Scientist: The target is a DUF3848 domain-containing protein from Eubacteriales: MDKLTQRLNEEMNSWIGDLVTNSDLSSEKLLKQYSYEYCIKEEIINYFSENIISDNFEEFLLDKEDTLSYLYVEYMKDDTANIHNEIEGFVSNLYYRLKAISKMP

The starting minibinder is: SKKKTFRIFQRILRIVAKLEKVFWNDDDEEEFEEIIDEVIDLFREVADESEDDEDAEFFRELLKDAIKNGKSPEDLFDAVVALFDYFT

Co-folded model of the target and the binder:
Amino acid sequence: MDKLTQRLNEEMNSWIGDLVTNSDLSSEKLLKQYSYEYCIKEEIINYFSENIISDNFEEFLLDKEDTLSYLYVEYMKDDTANIHNEIEGFVSNLYYRLKAISKMP
Amino acid sequence: SKKKTFRIFQRILRIVAKLEKVFWNDDDEEEFEEIIDEVIDLFREVADESEDDEDAEFFRELLKDAIKNGKSPEDLFDAVVALFDYFT
């Protein structure tokens, strides 16, 4: 089992648990507000479960406090991937952006 | 079990996301029929896995009401919200 994939799944379960127990929203509003985010996070997890990334990129991601949330927030910033819901393009764009600004070896 | 409950929550969130797309897209009859099938499958699974006969009948009655009256995404959404409330 890949450490990153396991981390992302654990973070998904924790996030869903927090939504259910800690939200002030009615069930109707909670489901409507977070259903899209769930689908994007699921697609992110599926990508990393099916694809190998460089060791440096994996180490960078594993160093985050909440890797799944970090990836989701960065996905929402990526206008091209966000519009077309293309996770592979998003991950590629993120990797090369991080490399270009020297945040990742 | 807690693992089954999280899987049910995940399926609910996925169904709601699809319903939201139907709310925004006016002519999506084929996708709506697929959502109906997913709701039917979800409620049948929950009813079949229920150890309490009263709970199983409750879920079957919710499903019947949603299908009998539910020619709209709103009716299916209300049924899914009721299922979500049962597990929370």

Colleague: All structures and binding outcomes here are computed, not measured.

Scientist: In the binder's first helix, F6 touches target N13 and G17, and E20 touches target K32. Does F6H with E20Y strengthen, weaken or preserve binding?

Colleague: Weakens it greatly, by this estimate. No reliable pose emerges to show why. The starting design remains the parent.

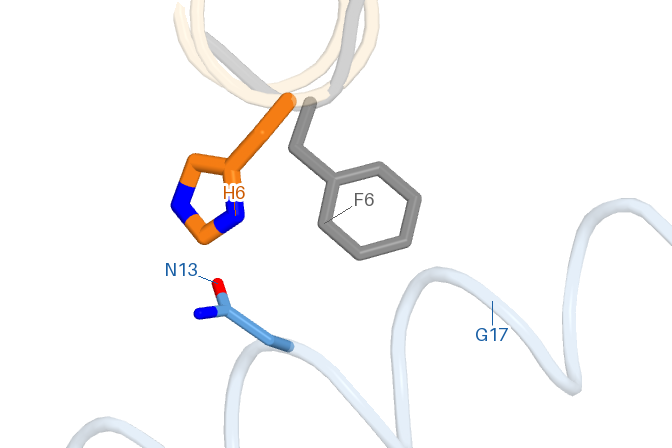
F6H, overlaid on the parent's pose near target N13 and G17, with the old side chain gray, the new orange and target residues blue. Dashes in these pictures mark polar contacts in a single prediction; a bond that most other predictions lack is treated as absent in the text.

Scientist: A17 touches target S35. In helix four, V80 has no steady contact, while F84 meets target V20, S27 and L31. Do A17Y, V80M and F84A gain or lose affinity?

Colleague: They gain predicted affinity, making this candidate the parent. Y17 lies against target S35, Y36 and C39 and hydrogen-bonds to N85, while M80 and A84 only graze the target. The ring's wider reach may explain the gain, though no change is isolated.

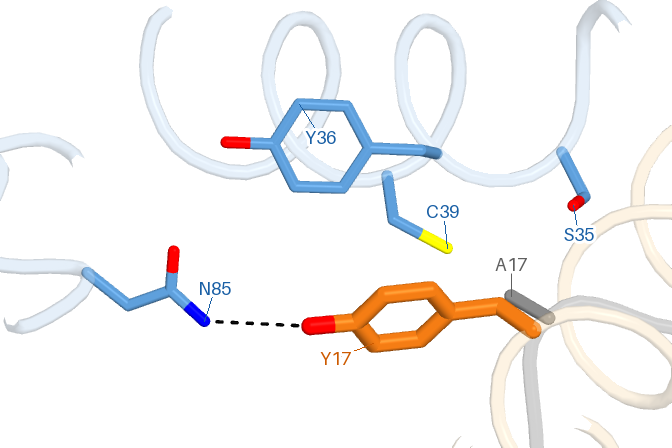
A17Y beside target S35, Y36, C39 and N85.

Scientist: V16 contacts target L31 and S35, and A84 grazes target S27 and L31. With V16A and A84E, is binding tighter, looser or the same?

Colleague: Much looser, as modelled. E84 hydrogen-bonds to target S27, but A16 loses target S35, and binder F9 and L13 leave target L31. The polar contact probably cannot repay the lost packing.

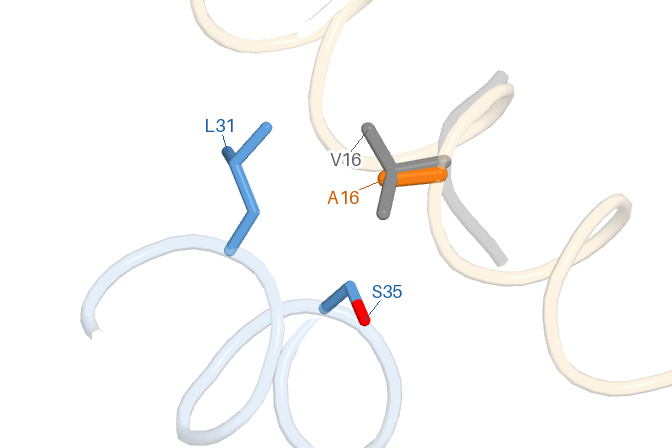
V16A beside target L31 and S35.

Scientist: L13 touches target L31, S35 and Y38, and Y17 covers target S35, Y36 and C39. What do you expect from L13I with Y17Q?

Colleague: Binding is likely severely impaired, with no dependable pose. Losing the ring or reshaping the leucine could each be responsible.

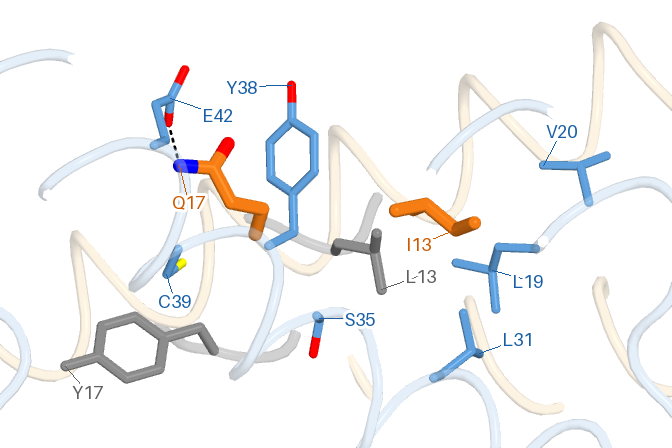
L13I and Y17Q near target L31, S35, Y38 and C39.

Scientist: F6 rests on target I16, G17 and V20, while R14 meets target Y38 and C39 and salt-bridges to E42. Do F6Y and R14W reduce the hold?

Colleague: No, the predicted hold is about the same, so the parent stays. Y6 adds target N13, and W14 lies against target Y38 and C39. Added packing may offset the lost salt bridge.

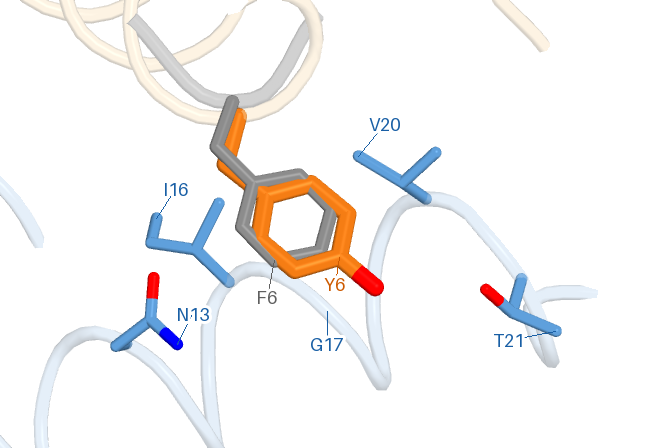
F6Y beside target N13, I16, G17 and V20.

Scientist: R14 pairs with target E42, and E20 hydrogen-bonds to target S35. What is your estimate for R14D with E20H?

Colleague: Binding weakens sharply, by this estimate. The pose is uncertain, but aspartate near target E42 could introduce repulsion that neutral tryptophan avoids.

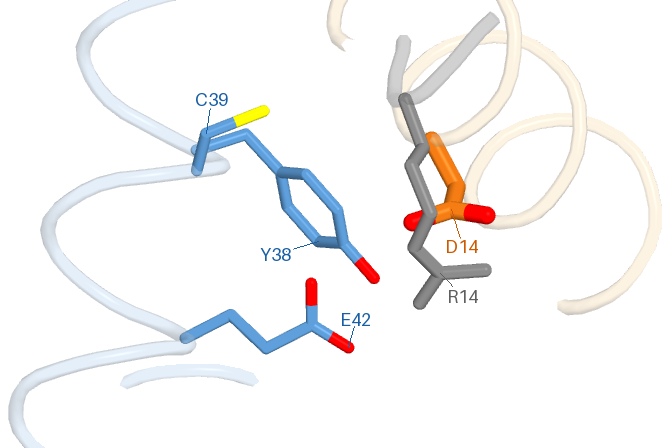
R14D near target Y38, C39 and E42.

Scientist: F9 contacts target L19, V20, L30 and L31, Y17 bonds to target N85, and F77, in helix four, meets target E28 and K32. Do F9I, Y17M and F77E gain or lose affinity?

Colleague: They lose predicted affinity. I9 reaches only target V20 and L25, M17 drops the hydrogen bond, and E77 pairs with target K32 but sits near negative E28. Reduced packing and repulsion may both contribute.

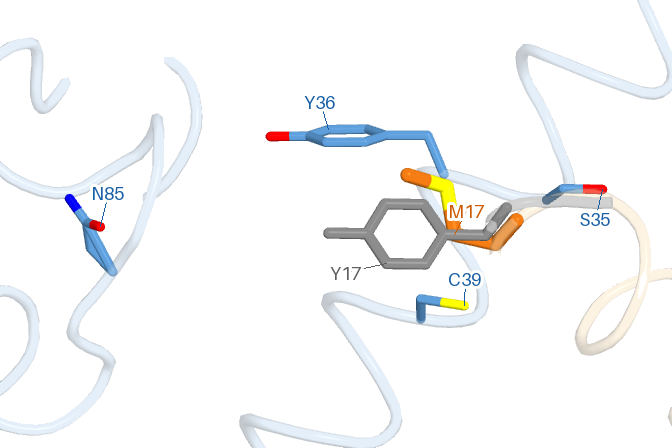
Y17M beside target S35, Y36, C39 and N85.

Scientist: L13 sits against target L31, S35 and Y38, while E20 and D85 hydrogen-bond to target S35 and S27 respectively. Your verdict on L13F, E20R and D85E?

Colleague: Looser, as modelled. F13 adds target Y34, but R20 and E85 make only glancing contact, and binder F9 leaves target L30 and L31. Those losses plausibly outweigh the addition.

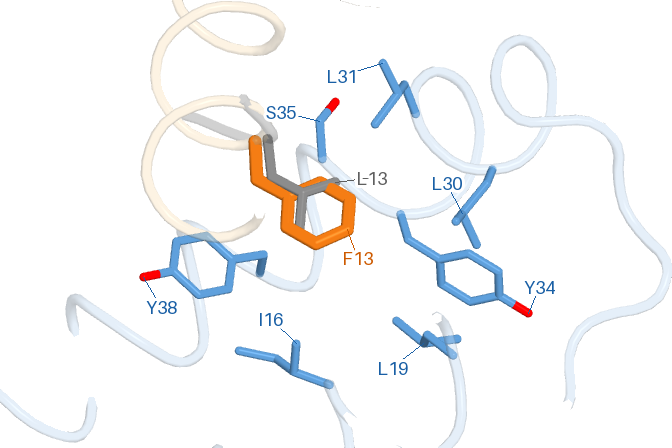
L13F among target L31, Y34, S35 and Y38.

Scientist: From those same L13 and E20 contacts, what is expected of L13I with E20Q?

Colleague: Likely far poorer binding than the parent's. I13 misses target L31, Q20 bonds to target K32's backbone, and binder F6 and F9 lose target V20. Isoleucine's branching near the backbone may seat the helix less well.

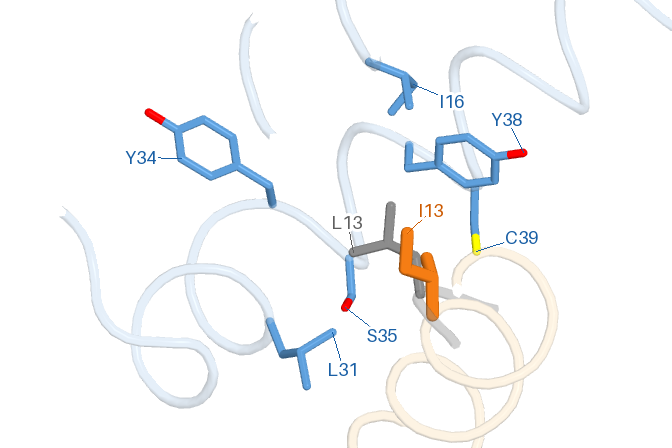
L13I among target L31, S35 and Y38.

Scientist: I12 touches target L31, E20 bonds to target S35, and F77 covers target E28 and K32. Do I12R, E20Y and F77M reduce the hold?

Colleague: Yes, the predicted hold falls steeply, leaving no trustworthy pose. Placing a charge against nonpolar target L31 is one possible cause.

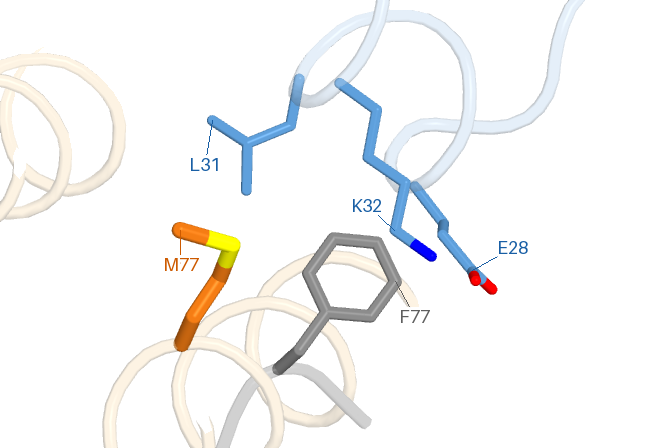
F77M near target E28, L31 and K32.

Scientist: F77 and its helix neighbour V81 both touch target E28. Does F77Y with V81N strengthen, weaken or preserve binding?

Colleague: Weakens it greatly, by this estimate. N81 still meets target E28, but Y77 has no lasting contact. Extra polarity may suit this face poorly, though the contacts hardly explain so large a drop.

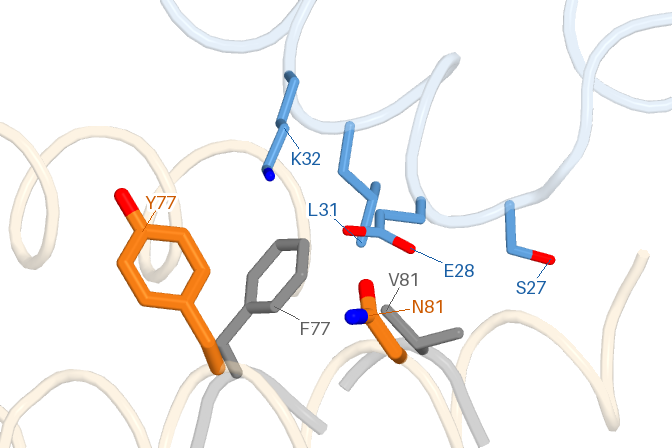
F77Y and V81N near target S27, E28, L31 and K32.

Scientist: F9 touches target L19, V20, L30 and L31, F77 meets target E28 and K32, and terminal T88 touches target V20. Do F9Y, F77M and T88I gain or lose affinity?

Colleague: They lose predicted affinity. Y9 gives up target L19, M77 gives up target E28, and I88 only brushes target V20 and S27. Thinner packing is the likely cost.

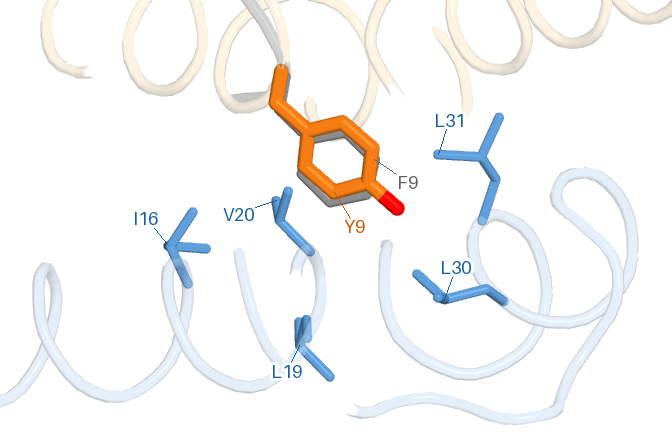
F9Y among target L19, V20, L30 and L31.

Scientist: L13 lies on target L31, S35 and Y38, and A84 skims target S27 and L31. Is L13Y with A84V tighter, looser or the same?

Colleague: Far looser in the prediction, without a reliable pose. Burying tyrosine's hydroxyl might be costly, but valine could also contribute.

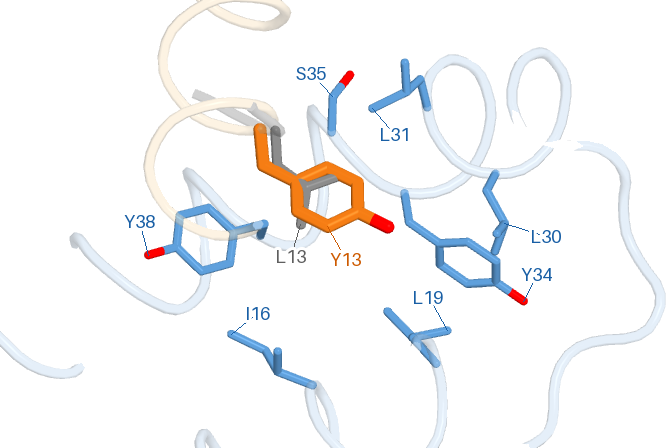
L13Y near target L30, L31, Y34 and Y38.

Scientist: Q10, in helix one, touches target I16 and Y38, and T88 touches target V20. What do you expect from Q10K with T88R?

Colleague: Likely improved binding, and this candidate becomes the parent. K10 keeps those contacts and hydrogen-bonds to target N13. R88 bonds to target S27 and the backbone of loop residues S23 and L25. Long hydrogen-bond donors seem to suit these polar sites, though either change could carry the gain.

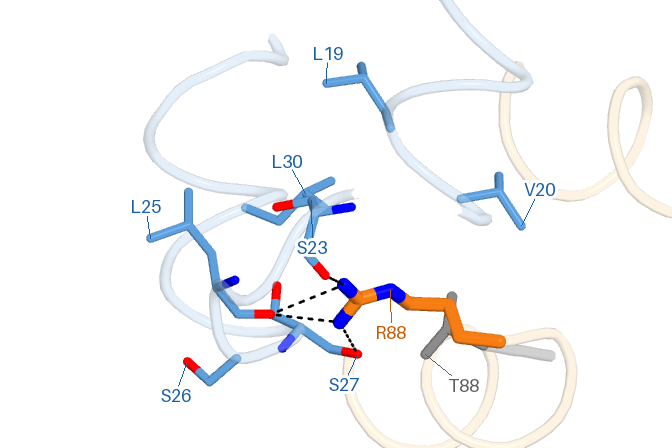
T88R beside target V20, S23, L25 and S27.

Scientist: R88 holds that loop, and F77 rests on target E28 and K32. Do F77I and R88L reduce the hold?

Colleague: Yes, the modelled hold is reduced. L88 touches target V20 but its side chain cannot hydrogen-bond, and I77 merely grazes target K32. Both losses may matter.

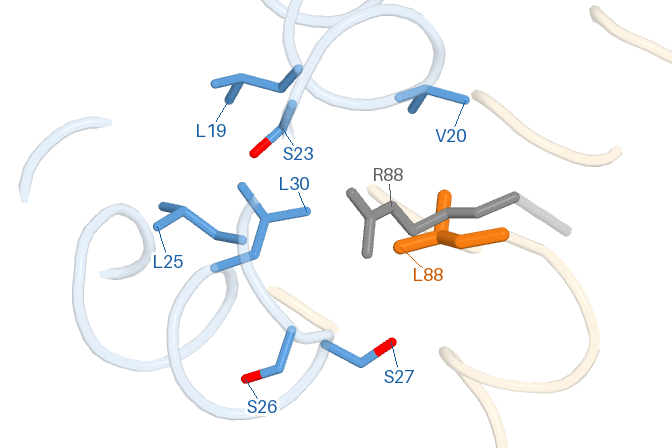
R88L beside target V20, S23, L25 and S27.

Scientist: I12 touches target L31, and L13 now meets target L31, Y34, S35 and Y38. What is your estimate for I12V with L13H?

Colleague: Binding weakens greatly, by this estimate. V12 keeps its contact and H13 hydrogen-bonds to target S35, but binder F9 loses target L30 and L31. Polar histidine probably suits this largely nonpolar pocket poorly.

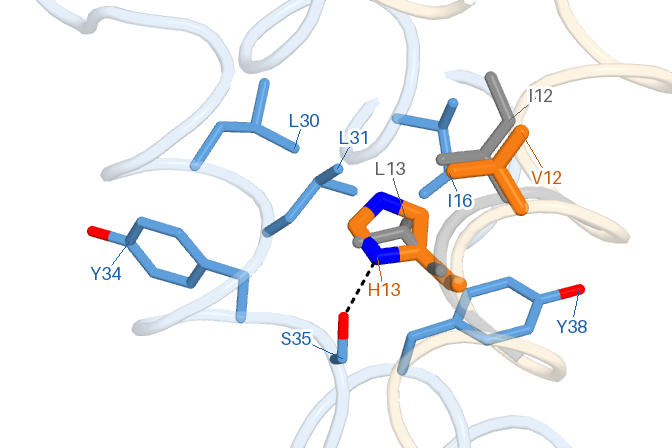
L13H and I12V among target L31, Y34, S35 and Y38.

Scientist: From the same parent contacts, does I12V with L13W gain or lose affinity?

Colleague: Neither, as predicted, so the parent stays. W13 adds target I16, L19 and L30, bonding to that last residue's backbone, while binder Y17 loses target S35. Since I12V is shared, histidine appears responsible for the previous drop, and size alone does not seem limiting here.

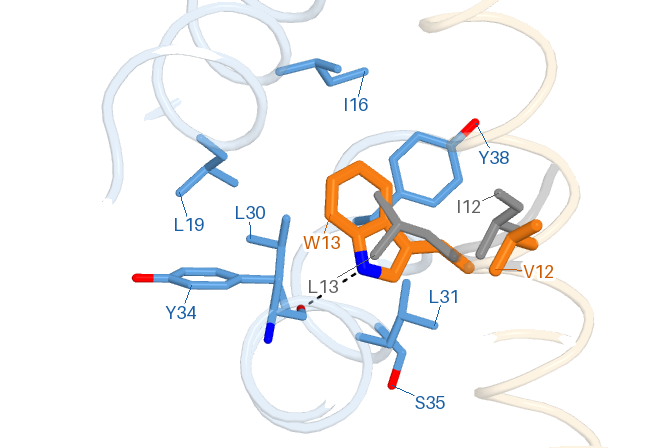
L13W and I12V among target I16, L19, L30, L31 and Y34.

Scientist: F6 touches target I16 and G17, and V16 touches target L31 and S35. Your verdict on F6I with V16S?

Colleague: Tighter, as modelled, so both changes are kept. I6 adds target N13, while S16 only skims its neighbours. Binder T5 gains target V20 and F77 gains target L31, although binder E20 loses its hydrogen bond. Smaller side chains may let the helices settle differently.

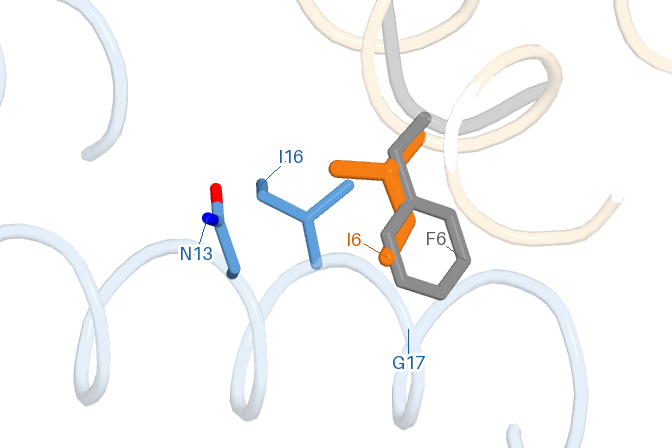
F6I beside target N13, I16 and G17.

Scientist: Which design is best overall?

Colleague: That candidate, predicted to bind far better than the start. It carries F6I, Q10K, V16S, A17Y, V80M, F84A and T88R: SKKKTIRIFKRILRISYKLEKVFWNDDDEEEFEEIIDEVIDLFREVADESEDDEDAEFFRELLKDAIKNGKSPEDLFDAMVALADYFR

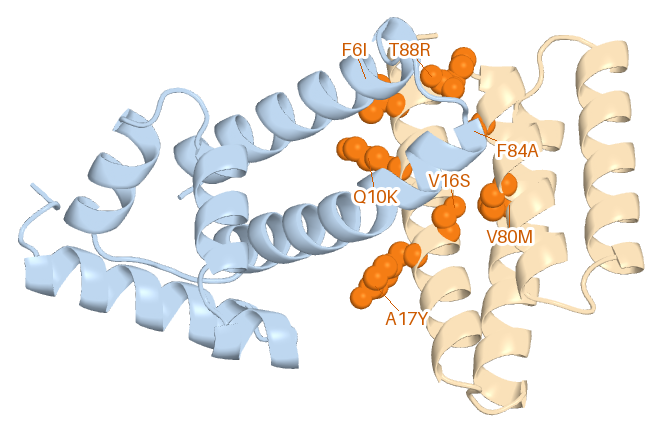
The final complex, with the target pale blue, the binder pale orange and side chains that differ from the start as orange spheres.

Scientist: What does this target want from a binder?

Colleague: The predictions favor a nonpolar face on helix one, with I6, F9, I12 and L13 covering target I16, V20, L30, L31 and Y38, and aromatic Y17 over target S35, Y36 and C39. Around it, they favor polar partners: K10 for target N13, R14 for target E42, D85 for target S27, and R88 for the target's loop backbone. In helix four, they favor nonpolar F77 and V81 against target E28.

They disfavor histidine at binder position 13 and, less certainly, isoleucine or tyrosine there, a charge at 12, or acids at 14 and 77. Every candidate replacing binder E20 or F77 fares worse, but those changes always come with others, so their individual costs remain uncertain.